The target is a putative sterol carrier protein from Rhodothalassium salexigens.

Target sequence: MSLEDMTNSVREKVSGASLNATVKFDMGDTGVIRLIGGNPPEVDNDDAAADCTIKVAQSDLQDILDGAQDAQTAFMMGKLQVEGDMGAAMQLAGAL

Starting binder sequence: SLEEFADAVEEFIDKLKEEFEDFDEEEVEEMLENSDSFYSSVVDDVKEKADDDEDDVEEVIEEIEELVEDFKEKLEEKLDELKNS

Predicted structure:
């Protein structure tokens, strides 16, 4: 699964949502998926500063986007490492 | 608002409870180990967002504490069930 495909999936998932902060998924060498706060949030791949950074393996994020793993369980299992605005992360989890 | 944040925490925990029947022993143990860290992170976020004298900070923290403690009790009960079956 390419970064482009995952970015499009995130964009679809959040198309009906509202976010009031900037949240960044950091998949290491694979790259970044950044959500810029808005209604709906704008989604890009720019590795810039964010209010919240979620460190996650590419395969784990793919499982969440495919519906194979719920985000809340993945977080409690330690698959998501949240740095910064936790409230923004929890709002985003509800949209995925 | 802090009330919207508390609602988000409750919804987060409710989603976890929906998945209880699917958790195995290792998953429950990991969640128990992570529950105190989850609580601390959420409380820190509440305090940071409310440093301008928001009157209901203590009430929101208490609500979150109750939600997390109830969830931990459910996890402990589930763990006992898994170990006894």
């Amino acid at each position: 699964m390419s970064l482009e495909d995952m970015t499009n999936s995130v964009r679809e998932k959040v198309s009906g949502a509202s976010l009031n902060a900037t949240v960044k998924f950091d998949m290491g060498d694979t790259g970044v998926i950044r959500l810029i706060g808005g209604n709906p949030p704008e989604v890009d791949n720019d590795d810039a500063a964010a209010d919240c950074t979620i460190k996650v393996a590419q395969s784990d994020l793919q499982d969440i986007l495919d519906g194979a793993q719920d985000a809340q369980t993945a977080f409690m299992m330690g698959k998501l490492q949240v740095e910064g605005d936790m409230g923004a992360a929890m709002q985003l989890a509800g949209a995925l | 608002s802090l009330e919207e944040f508390a609602d988000a925490v409750e919804e987060f925990i409710d989603k976890l409870k929906e998945e209880f029947e699917d958790f195995d022993e290792e998953e429950v143990e990991e969640m128990l180990e992570n529950s105190d860290s989850f609580y601390s992170s959420v409380v820190d976020d509440v305090k940071e967002k409310a440093d301008d004298d928001e009157d209901d900070v203590e009430e929101v923290i208490e609500e979150i504490e109750e939600l997390v403690e109830d969830f931990k009790e459910k996890l402990e009960e589930k763990l006992d069930e898994l170990k006894n079956s």

Every structure and effect on binding described here is computed, not measured.

## Variant 1

The binder receives isoleucine in place of Ala8, glutamate in place of Asn34 and tyrosine in place of Phe71. Ala8 and Phe71 only graze the target, while Asn34 hydrogen-bonds to the backbone of target Met76.

The predicted interaction is essentially unaffected, so the starting design remains the running best. Ile8 reaches target Met90 and Gln91, and Tyr71 meets Met76. Glu34 rests against Met77 and Gly78 but cannot donate the old hydrogen bond, so gains and losses may cancel.

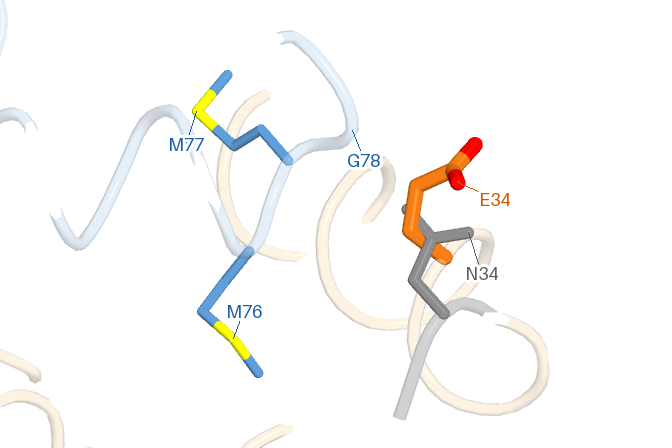
Glutamate in place of Asn34 near target Met76, Met77 and Gly78, with the old side chain gray, the new orange and target residues blue. Here and below, any dashes link polar atoms that lie close in one sampled model; the text goes by what most predictions agree on, which may be fewer bonds.

## Variant 2

This variant has arginine in place of Glu4, tyrosine in place of Phe5, isoleucine in place of Leu16 and leucine in place of Phe38. Glu4 has no lasting contact. Phe5 touches target Gly87; Leu16 touches Gln72, Thr73 and Met76; Phe38 touches Phe75, Met76 and Met90.

With these edits, the binder is predicted to bind far better, and all four enter the running best. Tyr5 hydrogen-bonds to the backbone of target Gly87, left accessible by glycine's lack of a side chain. Ile16 and Leu38 keep Met76 covered, while Arg4 stays free. The added bond and a closer fit may both help, but no edit is isolated.

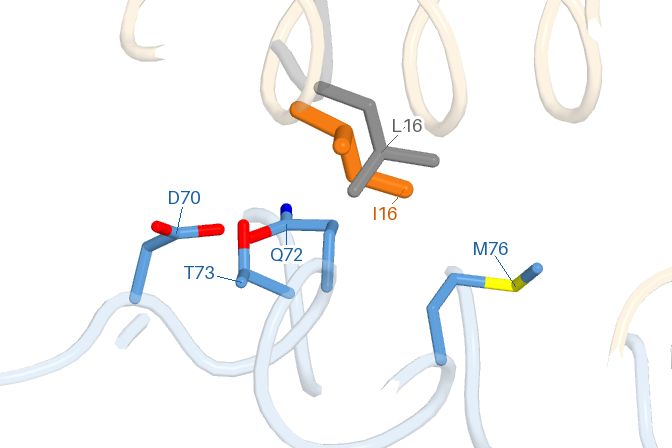
Isoleucine in place of Leu16, with target Asp70, Gln72, Thr73 and Met76.

## Variant 3

The edits are leucine in place of Phe12, tyrosine in place of Glu19, isoleucine in place of Val42 and tryptophan in place of Phe71. Phe12 spans target Gln72, Phe75, Met76 and Met90. Glu19 lies near the like-charged Asp70, Val42 touches Met90, and Phe71 touches Met76.

The modelled grip loosens. Tyr19 removes the charge conflict, Ile42 meets target Met86, and Trp71 retains Met76. Leu12 loses Met76, however, and may fill this hydrophobic patch less well than a ring.

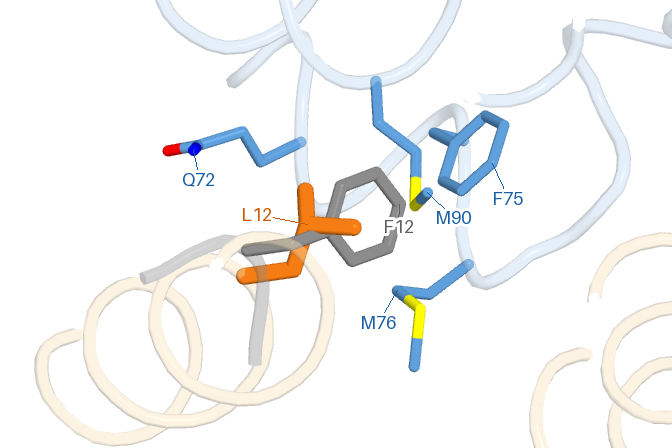
Leucine in place of Phe12, with target Gln72, Phe75, Met76 and Met90.

## Variant 4

Here the binder has tyrosine in place of Ala8, alanine in place of Val9 and methionine in place of Glu30. Ala8 skims target Met90, Val9 rests on it, and Glu30 touches Met77.

The computed interaction suffers badly. Tyr8 gains target Gly87 and Met90, and Met30 keeps Met77, but Ala9 hardly reaches Met90. Shrinking Val9 may leave a gap, though the contacts do not explain so large a loss.

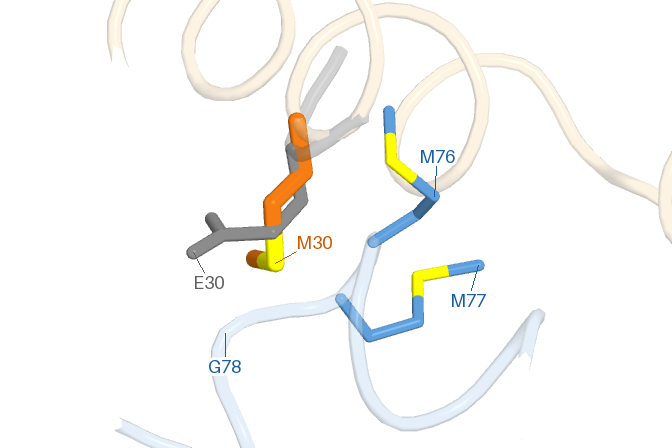
Methionine in place of Glu30, with target Met76, Met77 and Gly78.

## Variant 5

This variant carries tryptophan in place of Phe12, asparagine in place of Glu30, aspartate in place of Asn34 and serine in place of Asp45. Phe12 occupies the target's Phe75 patch, Glu30 touches Met77, and Asn34 and Asp45 bond to the backbone at Met76 and Gly87, respectively.

So edited, the binder is expected to bind far worse, and no reliable complex emerges. Tryptophan may be too bulky, and both backbone bonds are at risk, but these remain conjectures.

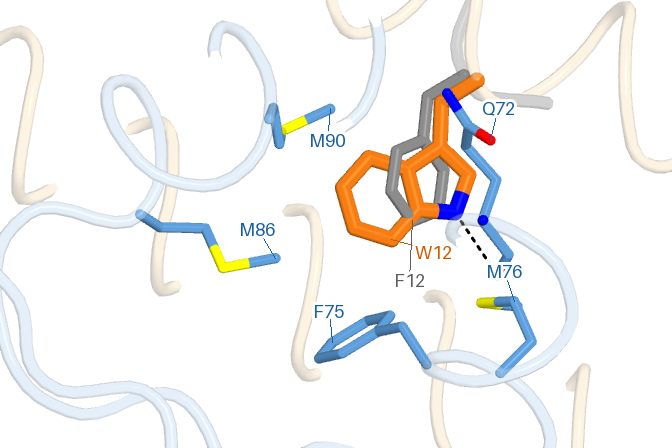
Tryptophan in place of Phe12, with target Gln72, Phe75, Met76, Met86 and Met90.

## Variant 6

The binder gets histidine in place of Lys15, isoleucine in place of Met31 and arginine in place of Leu38. Lys15 touches target Asp70 and Gln72, Met31 touches Met76 and Met77, and Leu38 touches Phe75 and Met76.

The predicted grip loosens sharply. Ile31 preserves its contacts, His15 hydrogen-bonds to target Asp70 and Gln72, and Arg38 bonds to the backbone of Phe75 and Leu80. These bonds may not repay the cost of stripping water from a charge beside nonpolar residues.

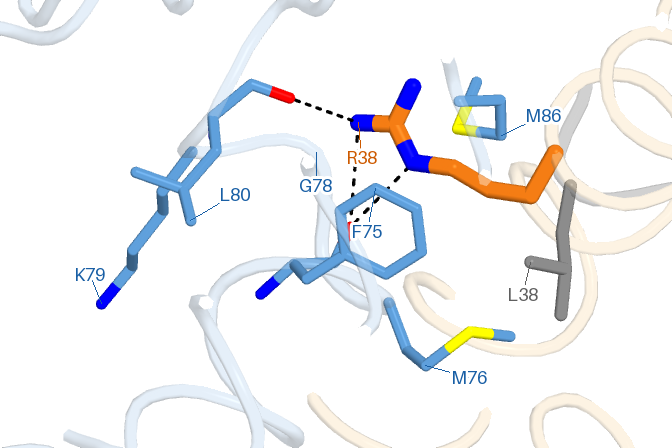
Arginine in place of Leu38, with target Phe75, Met76, Gly78, Lys79, Leu80 and Met86.

## Variant 7

The edits put isoleucine in place of Phe12, leucine in place of Lys15, aspartate in place of Asn34 and proline in place of Ser35. Lys15 touches target Asp70 and Gln72; the other three all meet Met76, Ser35 only faintly.

The predicted interaction suffers heavily, with no dependable binding arrangement. Proline may disrupt the binder's second helix, and losing the ring at position 12 could add to the damage.

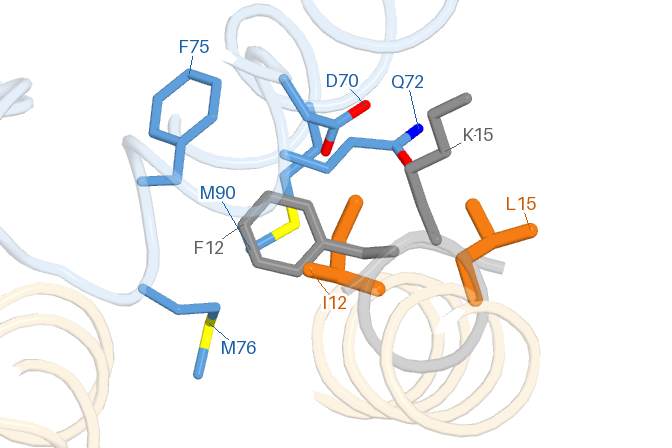
Isoleucine in place of Phe12 and leucine in place of Lys15, with target Asp70, Gln72, Phe75, Met76 and Met90.

## Variant 8

This variant has proline in place of Val9, arginine in place of Phe12 and lysine in place of Asn34. Val9 and Phe12 share target Met90, and Asn34 bonds to the Met76 backbone.

With these edits, binding is predicted to be far worse, and the binder's placement is uncertain. Proline probably strains its first helix, while arginine would bring charge into a hydrophobic patch.

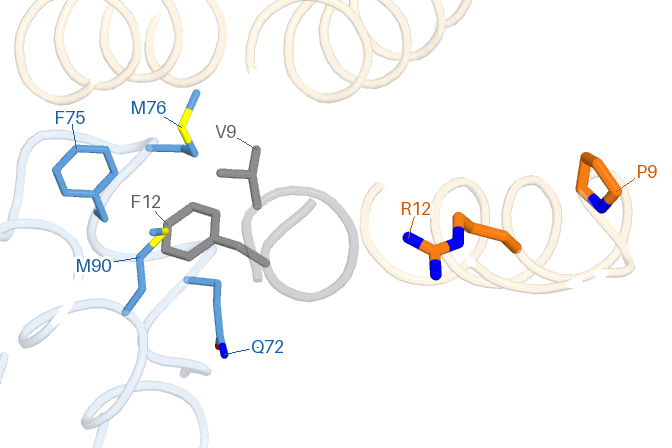
Arginine in place of Phe12 and proline in place of Val9, laid onto the earlier pose, with target Gln72, Phe75, Met76 and Met90.

## Variant 9

The binder receives arginine in place of Tyr5, arginine in place of Glu30, glutamate in place of Met31 and glutamate in place of Lys49. Tyr5 bonds to target Gly87, Glu30 and Met31 touch Met77, and Lys49 forms a salt bridge with Asp85.

The computed grip slackens greatly, leaving no trustworthy complex. Glu49 would probably repel target Asp85, and charges at binder positions 5 and 31 would replace packing against methionines.

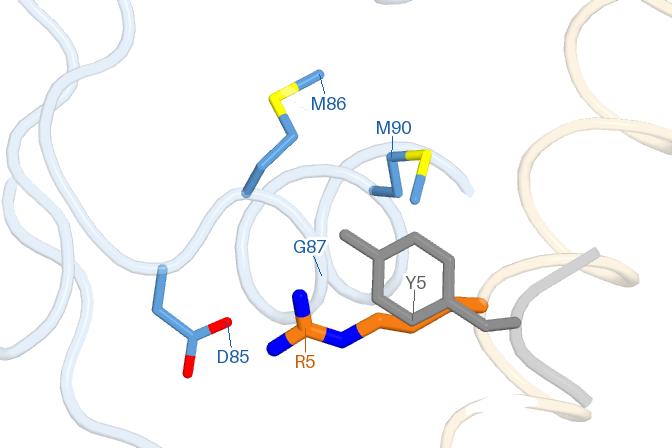
Arginine in place of Tyr5, laid onto the earlier pose, with target Asp85, Met86, Gly87 and Met90.

## Variant 10

Here the edits are tyrosine in place of Phe12, threonine in place of Ser35 and alanine in place of Leu38. Phe12 and Leu38 both cover target Phe75 and Met76, while Ser35 brushes Met76.

The modelled interaction suffers greatly. Tyr12 adds a hydrogen bond to the target's Met90 backbone, and Thr35 meets Met76, but both Tyr12 and Ala38 lose Met76. Alanine plausibly leaves a hollow where leucine sat.

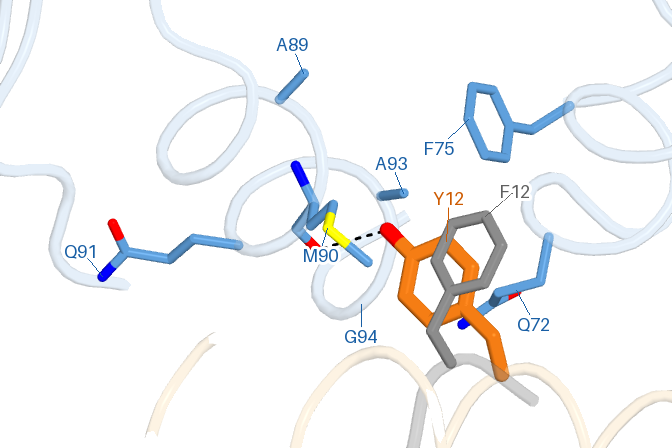
Tyrosine in place of Phe12, with target Gln72, Phe75, Met90 and neighbouring residues.

## Variant 11

This variant carries serine in place of Tyr5, alanine in place of Lys15, isoleucine in place of Leu38 and isoleucine in place of Val42. Tyr5 touches target Gly87 and Met90, Lys15 touches Asp70 and Gln72, Leu38 touches Phe75 and Met76, and Val42 touches Met90.

Once these edits are made, the binder is expected to bind far worse. Both isoleucines retain the old contacts, but Ser5 has no stable partner and Ala15 loses target Asp70. The shortened side chains are therefore the likelier cause.

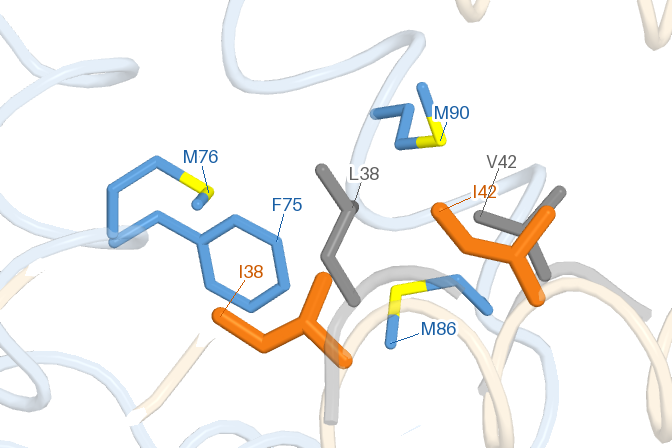
Isoleucine in place of both Leu38 and Val42, with target Phe75, Met76, Met86 and Met90.

## Variant 12

The binder gets arginine in place of Met31, serine in place of Asn34, threonine in place of Ser41 and methionine in place of Phe71. Ser41 touches target Met86, and the others touch Met76, with Met31 also reaching Met77.

The predicted grip loosens considerably, and the binder shifts. Arg31 forms a salt bridge with target Asp70 and a hydrogen bond to Thr73. Yet Ser34 lacks the backbone bond, Thr41 scarcely reaches Met86, and Met71 disengages. The new polar contacts apparently cannot replace the original fit.

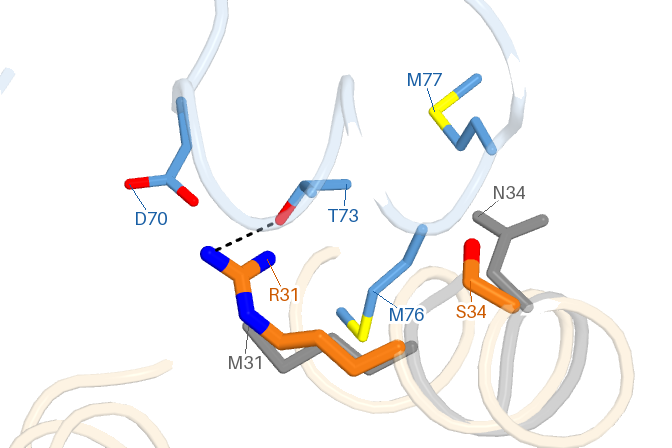
Arginine in place of Met31 and serine in place of Asn34, with the old binder laid onto the new pose beside target Asp70, Thr73, Met76 and Met77.

## Variant 13

The edits are histidine in place of Phe12, aspartate in place of Glu30, methionine in place of Ser35 and isoleucine in place of Phe71. Phe12 and Phe71 rest on target Met76, Ser35 grazes it, and Glu30 touches Met77.

The computed interaction suffers severely. Met35 gains target Met76, but His12 and Ile71 lose it, and Asp30 makes only faint contact. A smaller, more polar ring at position 12 probably suits the patch poorly.

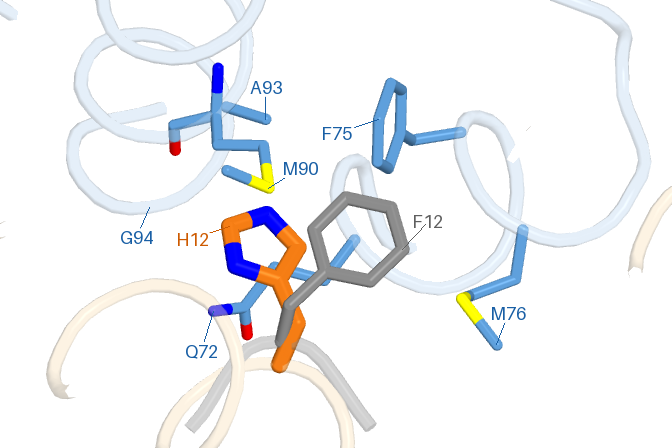
Histidine in place of Phe12, with target Gln72, Phe75, Met76, Met90, Ala93 and Gly94.

## Variant 14

This variant has tyrosine in place of Ala8, tyrosine in place of Phe12 and lysine in place of Ser41. Ala8 skims target Met90, Phe12 spans Gln72, Phe75, Met76 and Met90, and Ser41 touches Met86.

With these edits, the binder is predicted to bind better, and all three join the running best. Tyr8 covers target Gly87, Met90 and Gln91. Tyr12 keeps its predecessor's contacts and bonds to the Met90 backbone, while Lys41 bonds to Gln81 and the Val82 backbone. Binder Lys15 also gains a salt bridge with target Asp70.

Each tyrosine appeared earlier in a weaker variant, alongside alanine at position 9 or 38. Their value may depend on intact packing nearby, or Lys41 may supply much of the gain.

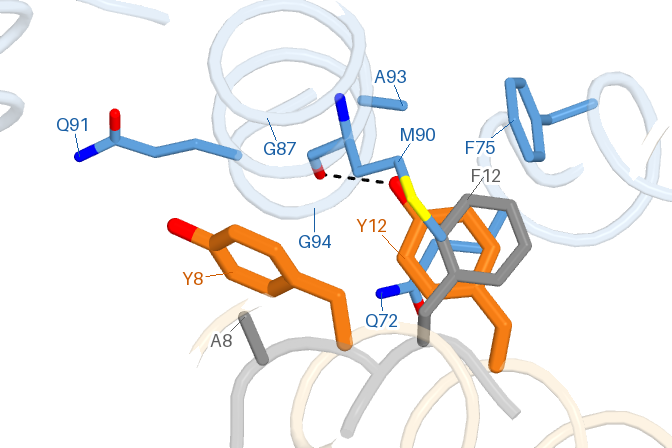
Tyrosine in place of both Phe12 and Ala8, with target Gln72, Phe75, Gly87, Met90 and Gln91 among the residues shown.

## Variant 15

The binder receives histidine in place of Lys15, glutamine in place of Glu27, glutamate in place of Lys41 and leucine in place of Phe71. Lys15 pairs with target Asp70, Glu27 touches Met77, Lys41 bonds to Gln81 and Val82, and Phe71 touches Met76.

The modelled grip loosens markedly. Gln27 and Leu71 keep their contacts, but His15 trades the salt bridge for hydrogen bonds, and Glu41 retains only target Met86. Losing the two lysines' interactions is a likely cause.

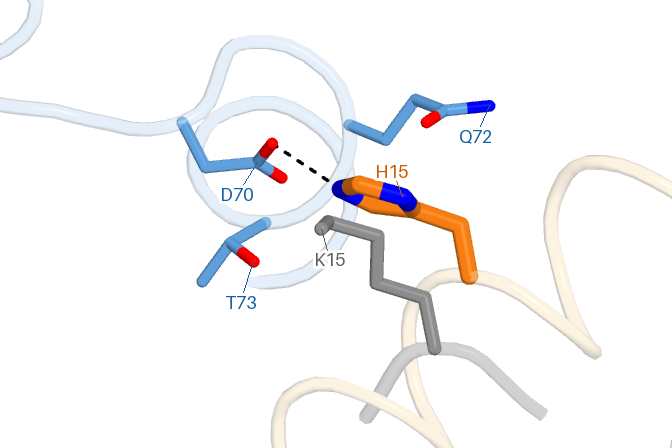
Histidine in place of Lys15, with target Asp70, Gln72 and Thr73.

## Variant 16

The edits put histidine in place of Tyr8, methionine in place of Lys15, leucine in place of Ile16 and isoleucine in place of Val42. Tyr8 covers target Gly87, Met90 and Gln91, Lys15 pairs with Asp70, Ile16 touches Thr73 and Met76, and Val42 skims Met86 and Met90.

The predicted interaction suffers badly. Leu16 exchanges target Thr73 for Gln72, and Ile42 adds little. His8 loses Met90, Met15 gives up the salt bridge, and Tyr12 loses its bond to Met90; together these losses may explain the decline.

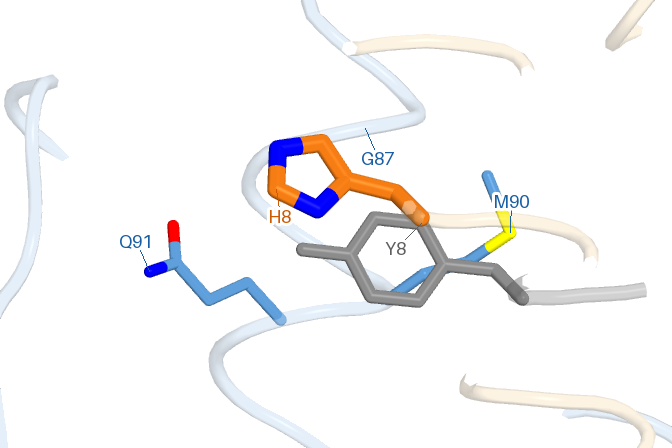
Histidine in place of Tyr8, with target Gly87, Met90 and Gln91.

## What the target favors

The overall best is variant 14, which includes the edits of variant 2. Its interface is confidently modelled, and it is predicted to bind far better than the starting design.

Final binder sequence: SLERYADYVEEYIDKIKEEFEDFDEEEVEEMLENSDSLYSKVVDDVKEKADDDEDDVEEVIEEIEELVEDFKEKLEEKLDELKNS

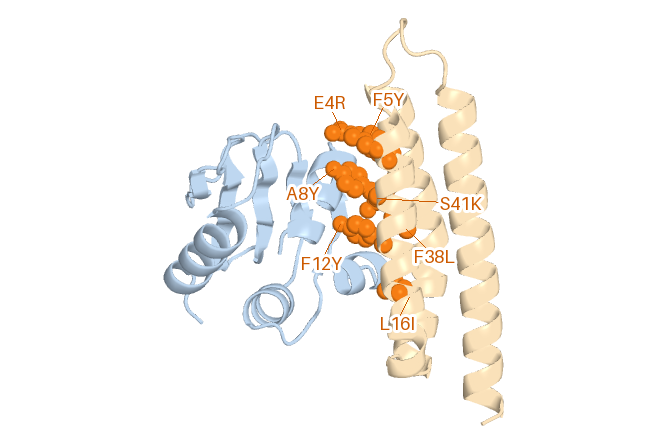
The final complex, with the target pale blue, the binder pale orange and side chains that differ from the start as orange spheres.

The predictions favor hydrophobic cover over target Phe75, Met76, Met77 and Met90, supplied by a phenylalanine-sized ring at binder position 12, tyrosine at 8, and aliphatic side chains such as Ile16, Met31 and Leu38. Binder Tyr5 extends the cover to target Met86 and Gly87. Around it, they favor hydrogen-bond donors that reach the target backbone, as binder Tyr12, Asn34 and Lys41 do, and lysine at 15 opposite target Asp70.

They disfavor variants that shrink binder residues 5, 9 or 38, put charge at 12, 31 or 38, replace Lys15, or introduce helical prolines. Because edits always came in groups, these preferences are inferences, but extra hydrogen bonds repeatedly fail to rescue predicted binding when the surrounding packing is disturbed.